# Minibinder variants against PSPTO_1630

The target was UPF0270 protein PSPTO_1630 from Pseudomonas syringae pv. tomato.

Target sequence: MLIPYDQLEPDTLTRLIEDFVTREGTDNGDETPLQTRVLRVRHALTKGQAVIFFDLESQQCQLMLKHDVPKEFFD

Starting binder sequence: SREERKRRLARRLIMKLRVALRALFAKSEEDAEALERILDEVVARFRREGRPINNRNVEEVFRETIQAYRKWKAAQ

Computed backbone of the complex, before any changes:
């Protein structure tokens, strides 16, 4: 299920953003500083281009791009 | 039937809300019990207002529950 990012504890949200940036930067050769990539993801959250997904089975959250989430969660 | 499917969706979303709220915010069994009670109150209000619980408004239910929970927690 989708979680409103602005209701998460600040430290939890920061961890999810950093996990995403680290995961997405591993194989791209991207030299953009980490803090700049983090700020871009924060901006994407405010625009609704990135979302927080809670998985019931694992009971874990992860940050995902909106276009990677199955459409049934937006209906 | 269409109405039966709507009821099943609402029950499923409410269960998901309970699991998520407990997992993300409860620090104790007292917190978990408060979150469950407050969620039930929010759901009951949506129903009295004729507002279905579906994918389009589940986020609002989540927000209202957390906001009310934080007020309860601050008053403890």
């Amino acid at each position: 299920m989708l979680i409103p990012y602005d209701q998460l504890e600040p430290d939890t949200l920061t961890r999810l953003i950093e996990d995403f940036v680290t995961r997405e930067g591993t194989d791209n050769g991207d030299e953009t500083p980490l803090q700049t990539r983090v700020l871009r993801v924060r901006h994407a959250l405010t625009k609704g281009q990135a979302v927080i997904f809670f998985d019931l089975e694992s009971q874990q959250c992860q940050l995902m791009l909106k276009h990677d989430v199955p459409k049934e969660f937006f209906d | 039937s269409r109405e039966e499917r709507k009821r099943r969706l609402a029950r499923r979303l409410i269960m998901k809300l309970r699991v998520a709220l407990r997992a993300l915010f409860a620090k104790s069994e007292e917190d978990a019990e408060a979150l469950e009670r407050i969620l039930d109150e929010v759901v009951a209000r949506f129903r009295r207002e004729g507002r279905p619980i579906n994918n389009r408004n589940v986020e609002e239910v989540f927000r209202e529950t957390i906001q009310a929970y934080r007020k309860w927690k601050a008053a403890q």

All structures and outcomes on this page were computed, and none was measured in an experiment.

## The patch around target Phe54

The first design carried Val19Tyr in binder helix 1, where valine lay against target Phe54, Leu56 and Gln59. Predicted binding was weaker, so the starting binder remained the parent sequence. Tyrosine reached the same residues, but binder Ala23 lost target Phe54, suggesting that the large ring disturbed the neighboring fit.

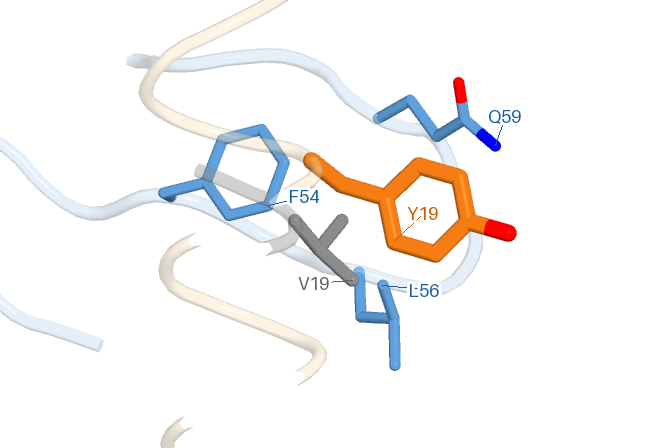
Val19Tyr, with the old side chain in gray, the new one in orange and target Phe54, Leu56 and Gln59 in blue. These views use one predicted model apiece and draw its polar contacts as dashes; the text goes by what most predictions agree on, which may be fewer bonds.

One helical turn along, Ala23Leu replaced a methyl group that touched target Phe54. This design was predicted to bind more tightly and became the parent sequence. Leucine kept Phe54 and reached target Gln60, while binder Lys16 also met Phe54. The longer nonpolar side chain probably filled space that alanine had left open.

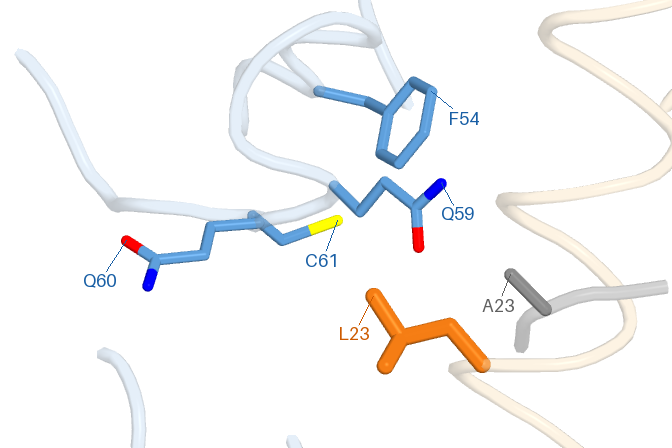
Ala23Leu beside target Phe54, Gln59, Gln60 and Cys61.

Leu17Lys+Ala20Phe altered helix 1 residues that rested on target Met1 and Phe54, respectively. The pair was strongly disfavored by the calculation and was dropped. The binder could no longer be placed reliably on the target. A charge in a nonpolar site or a ring in a tight one could have been responsible.

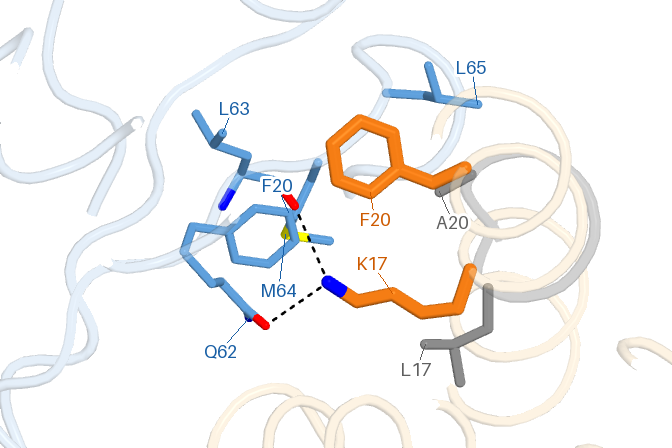
Leu17Lys+Ala20Phe, with the old binder laid onto the new pose, near target Phe20, Gln62, Leu63, Met64 and Leu65.

## The target's N-terminal segment and C-terminal edge

In binder helix 3, Glu59Leu replaced a glutamate that leaned on target Pro4. The design scored below the parent sequence and was set aside. Leucine only grazed target Leu2 and Pro4, and the salt bridge from binder Arg63 to target Asp6 disappeared. That indirect loss may have outweighed new packing along helix 1.

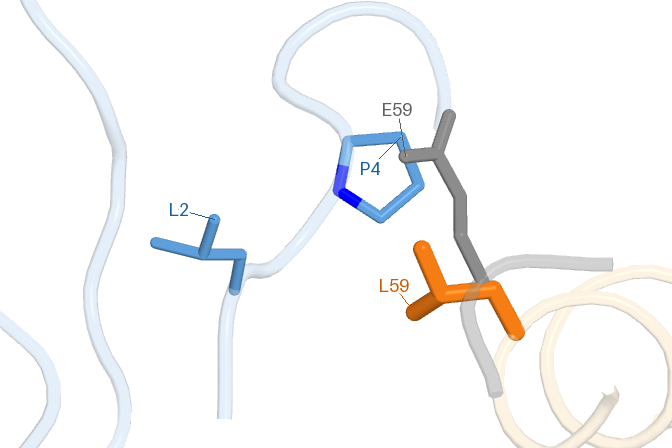
Glu59Leu with target Leu2 and Pro4.

Arg70Gln changed a helix 3 arginine that hydrogen-bonded to the backbone and side chain of target Gln7 and formed a salt bridge with target Glu9. Predicted binding was much weaker, and arginine stayed. Glutamine retained only the backbone bond, and the binder shifted, pulling its Met15 off target Leu56 and its Lys16 off target Met1 and Phe54. This rearrangement may have cost more than the missing bonds themselves.

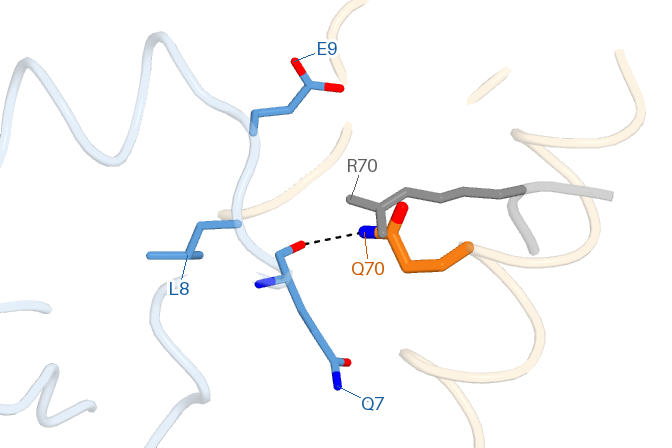
Arg70Gln beside target Gln7, Leu8 and Glu9.

Leu24Met exchanged a helix 1 side chain that sat against target Leu8 and Cys61. The design scored level with the parent sequence and was not adopted. Methionine touched both partners, so a flexible nonpolar residue of similar size apparently served equally well.

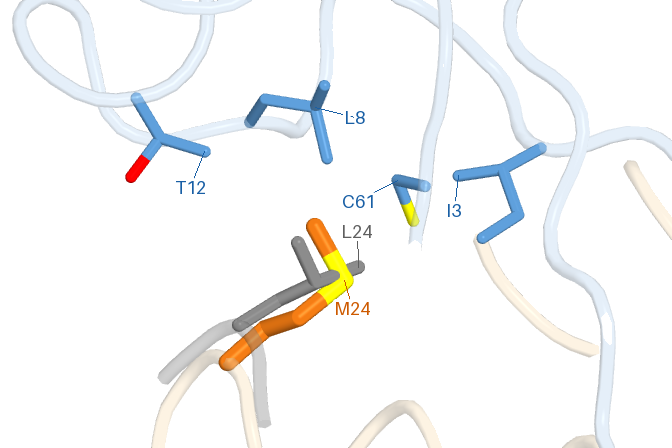
Leu24Met among target Ile3, Leu8, Thr12 and Cys61.

In the binder loop before helix 3, Arg56His replaced an arginine that lay on target Asp75 and hydrogen-bonded to its backbone. The change was expected to leave affinity about the same, and the parent sequence stood. Histidine hardly reached Asp75, but binder Asn55 gained a hydrogen bond to the backbone of target Glu72, which may have compensated.

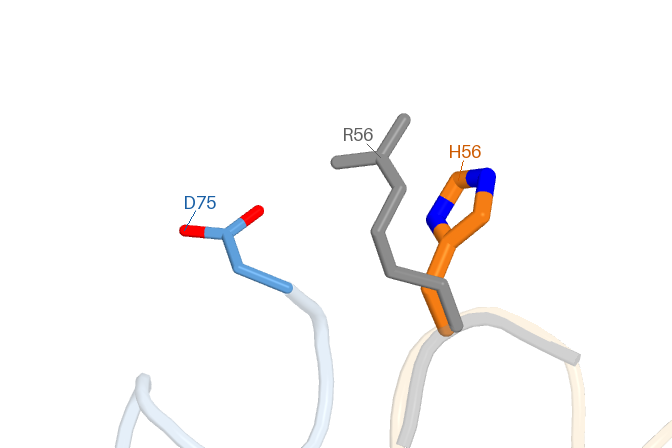
Arg56His next to target Asp75.

Met15Trp+Arg56Lys+Arg70Leu spanned helix 1, the loop and helix 3. Binder Met15 had touched target Leu56, Arg56 target Asp75, and Arg70 target Gln7 and Glu9. The design was predicted to bind far more weakly and was discarded. The binder sat in a different pose, with its Trp15 and Lys56 lacking stable partners and its Leu70 against target Gln7. No single change could be blamed.

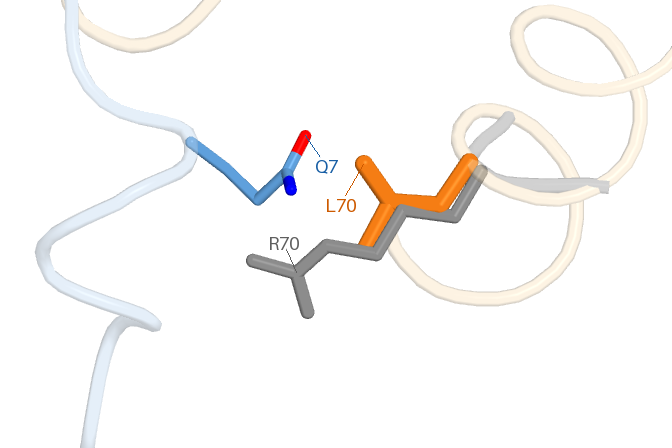
Arg70Leu and target Gln7, with the old binder laid onto the new pose.

## The surface around target Met1 and Leu56

Lys16Ala+Arg70His replaced the helix 1 lysine lying across target Met1, Phe54 and Leu56, along with the arginine bonded to target Gln7 and Glu9. The calculation slightly favored the pair, and both changes entered the parent sequence. Ala16 kept the lysine's partners, whereas His70 made no lasting contact. Binder Lys27 now formed a salt bridge with target Glu9, and binder Leu13 reached target Met1. Removing a charge from a nonpolar patch may have helped, although neither change was tested alone. The arginine's bonds were evidently dispensable in this setting.

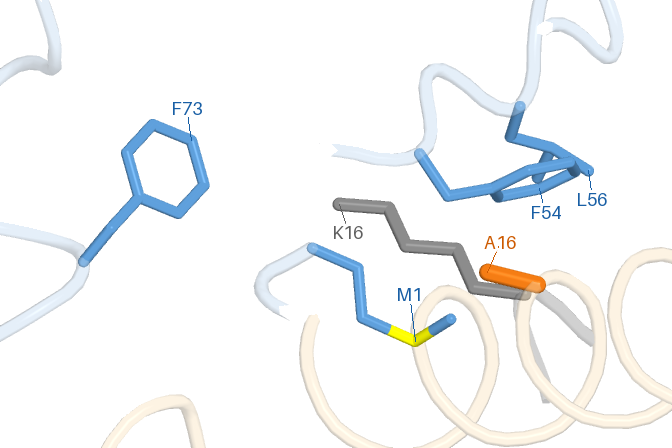
Lys16Ala with target Met1, Phe54, Leu56 and Phe73.

Met15Leu+Ile66Ala changed the methionine on target Leu56 and a helix 3 isoleucine that brushed target Gln7. Predicted binding was essentially unchanged, and the pair was not kept. Each new residue touched its partner much as before. Elsewhere, the loss of binder Lys27's salt bridge may have been offset by binder Leu24 regaining target Leu8.

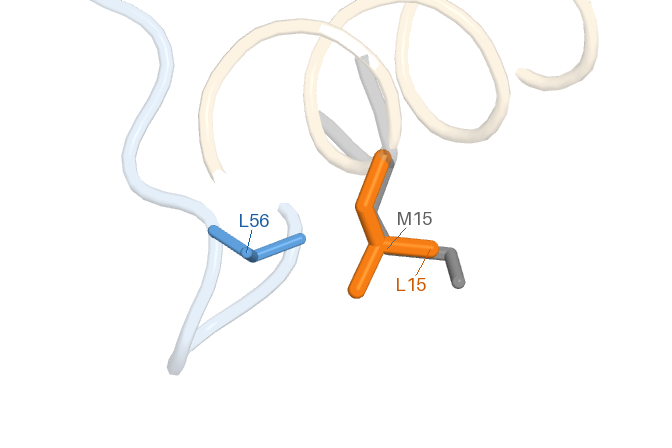
Met15Leu, from the paired change, against target Leu56.

Met15Leu was then made alone, at the same contact with target Leu56. It was neither favored nor disfavored by the calculation, so methionine remained. Leucine preserved the contact and the surrounding interface, suggesting that either nonpolar side chain suited this site.

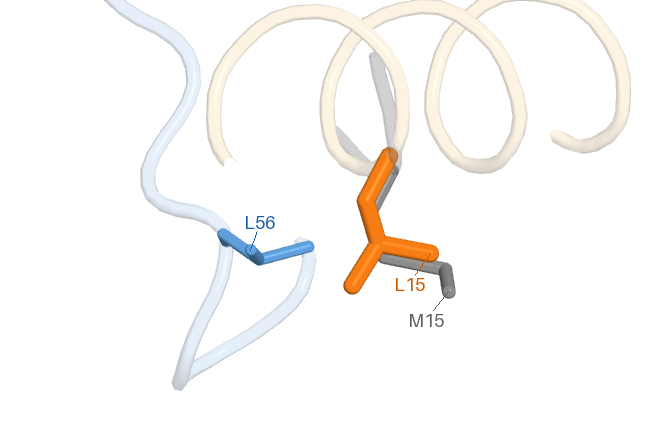
Met15Leu beside target Leu56.

Val58Ala shortened a helix 3 residue that touched target Met1. The design scored about even with the parent sequence, which was retained. Alanine still reached Met1, so valine's extra bulk seemed unnecessary. Other helix 3 contacts with target Leu2 and Gln7 lapsed, while binder Arg56 gained a salt bridge with target Asp75.

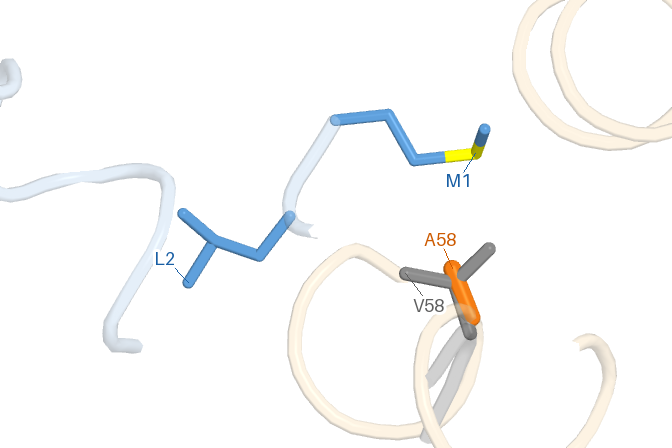
Val58Ala near target Met1 and Leu2.

Ala20Leu enlarged a helix 1 alanine facing target Phe54. This change was expected to reduce affinity sharply and was rejected. Leucine touched target Met1 and Ile3 as well as Phe54, but binder Val19 lost target Phe54 and binder Leu24 lost target Cys61. It probably acted as a wedge between closely fitted surfaces, a reading consistent with the earlier design containing Ala20Phe.

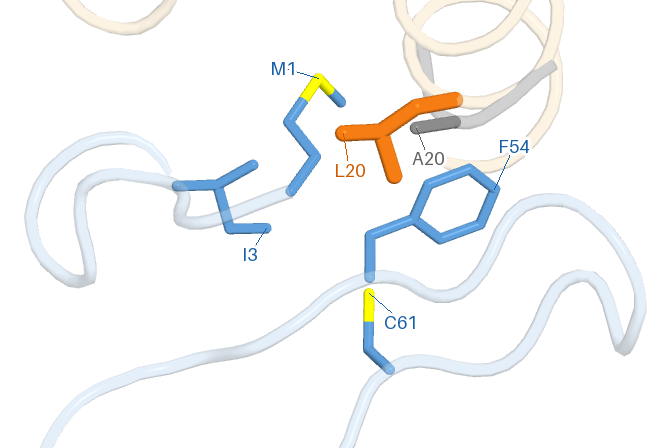
Ala20Leu among target Met1, Ile3, Phe54 and Cys61.

The next design was Met15Glu+Val19Lys+Gln67His. Methionine had contacted target Leu56, valine had covered target Phe54, Leu56 and Gln59, and the helix 3 glutamine had skimmed target Gln7. Predicted binding stayed about the same, and none of the changes was carried forward. Glu15 held target Leu56, Lys19 kept target Phe54 and Gln59, and His67 had no consistent partner. The methylene groups of glutamate and lysine may have supplied enough packing while their charges stayed exposed.

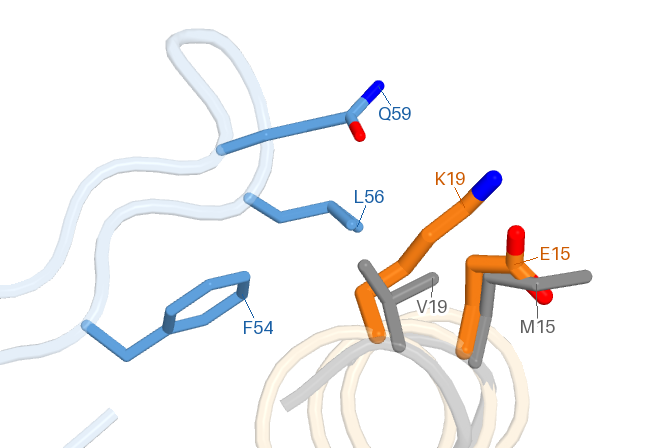
Met15Glu+Val19Lys with target Phe54, Leu56 and Gln59.

## Target Leu2 to Gln7 and the Glu57 rim

Glu59Pro+Ile66Ala+Lys71Arg lay entirely in helix 3. Glutamate had touched target Leu2 and Pro4, isoleucine had grazed target Gln7, and lysine had no regular contact. The design scored slightly above the parent sequence and replaced it. Pro59 kept only target Leu2, Ala66 settled against target Gln7, and Arg71 remained free. Proline may have steadied the start of the helix, or alanine allowed a closer approach, but the contributions were not separated, and Ile66Ala had brought no gain alongside Met15Leu.

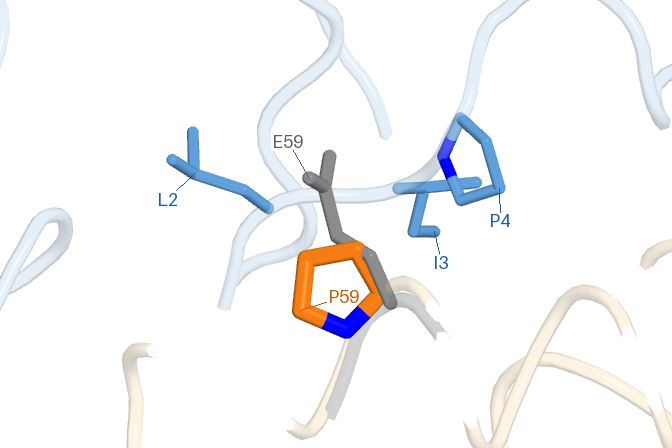
Glu59Pro beside target Leu2, Ile3 and Pro4.

Leu13Gln+Val19His+Arg63Asn changed the leucine on target Met1, the valine on target Phe54, Leu56 and Gln59, and the arginine that lay along target Pro4 and Gln7 while pairing with Asp6. The design was predicted to bind about as tightly as the parent sequence and was not taken up. Gln13 scarcely met Met1, His19 lost Gln59, and Asn63 kept the packing while exchanging the salt bridge for a hydrogen bond. New contacts from binder Leu23 to target Gln60 and Cys61 may have balanced the losses.

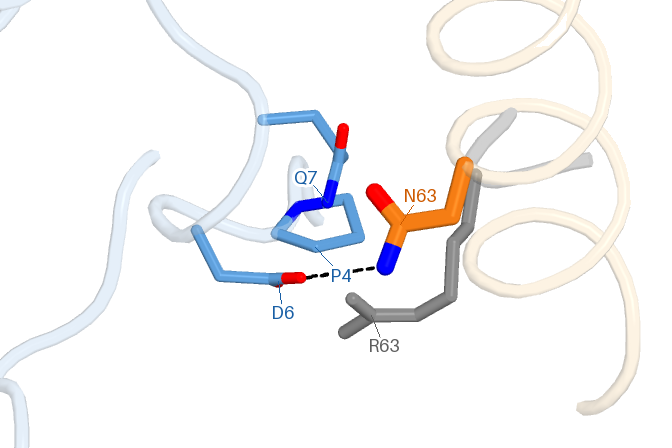
Arg63Asn with target Pro4, Asp6 and Gln7.

In helix 1, Arg12His+Leu17Phe replaced an arginine that touched target Leu56 and formed a salt bridge with target Glu57, and a leucine on target Met1. The calculation showed no real preference, leaving the parent sequence in place. Both rings preserved the packing, but His12 made no salt bridge, suggesting that this charge pair was not essential.

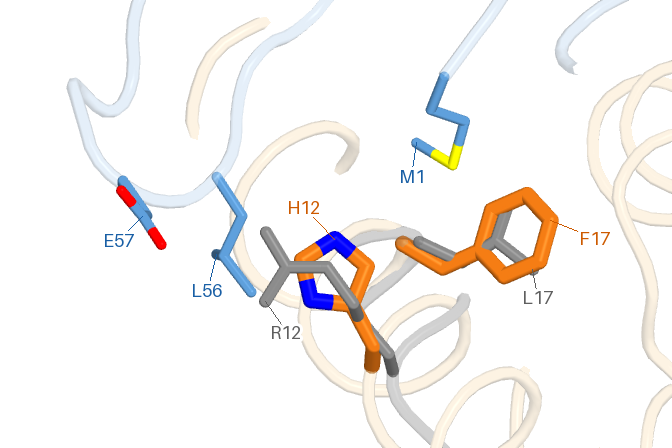
Arg12His+Leu17Phe near target Met1, Leu56 and Glu57.

## The interface as a whole

The best design in the series carried Lys16Ala+Ala23Leu+Glu59Pro+Ile66Ala+Arg70His+Lys71Arg. Its predicted binding was far stronger than that of the starting binder, and its interface was modelled with confidence.

Final binder sequence: SREERKRRLARRLIMALRVALRLLFAKSEEDAEALERILDEVVARFRREGRPINNRNVPEVFRETAQAYHRWKAAQ

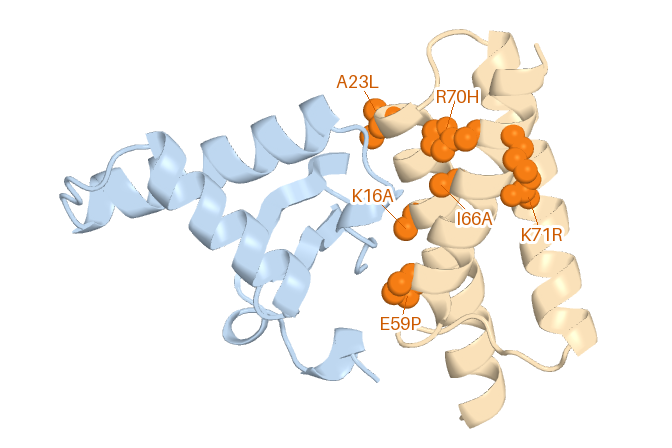
The final complex, with the target in pale blue, the binder in pale orange and side chains that differ from the start as orange spheres.

The predictions favored a largely nonpolar helix 1 face over target Met1, Phe54 and Leu56, with side chains sized to the available space. That meant alanine at binder position 20, the larger leucine at 23, and leucine or methionine at 24, facing target Leu8 and Cys61. Alanine at 16 was favored as part of a pair. Binder positions 15 and 19 tolerated even charged residues in a combined design.

Along the target's N-terminal segment, the favored designs placed binder Phe62, which was never varied, on target Ile3, Pro4 and Gln7. Arginine or asparagine at binder position 63 supplied a polar partner for target Asp6, and the compact Pro59 and Ala66 fitted on either side.

The predictions argued against bulk at binder position 20, tyrosine at 19, leucine at 59 and glutamine at 70, and against the combinations that introduced Lys17 or Trp15 and Leu70. Overall, they favored filling open space beside target Phe54 while leaving the binder's pose undisturbed.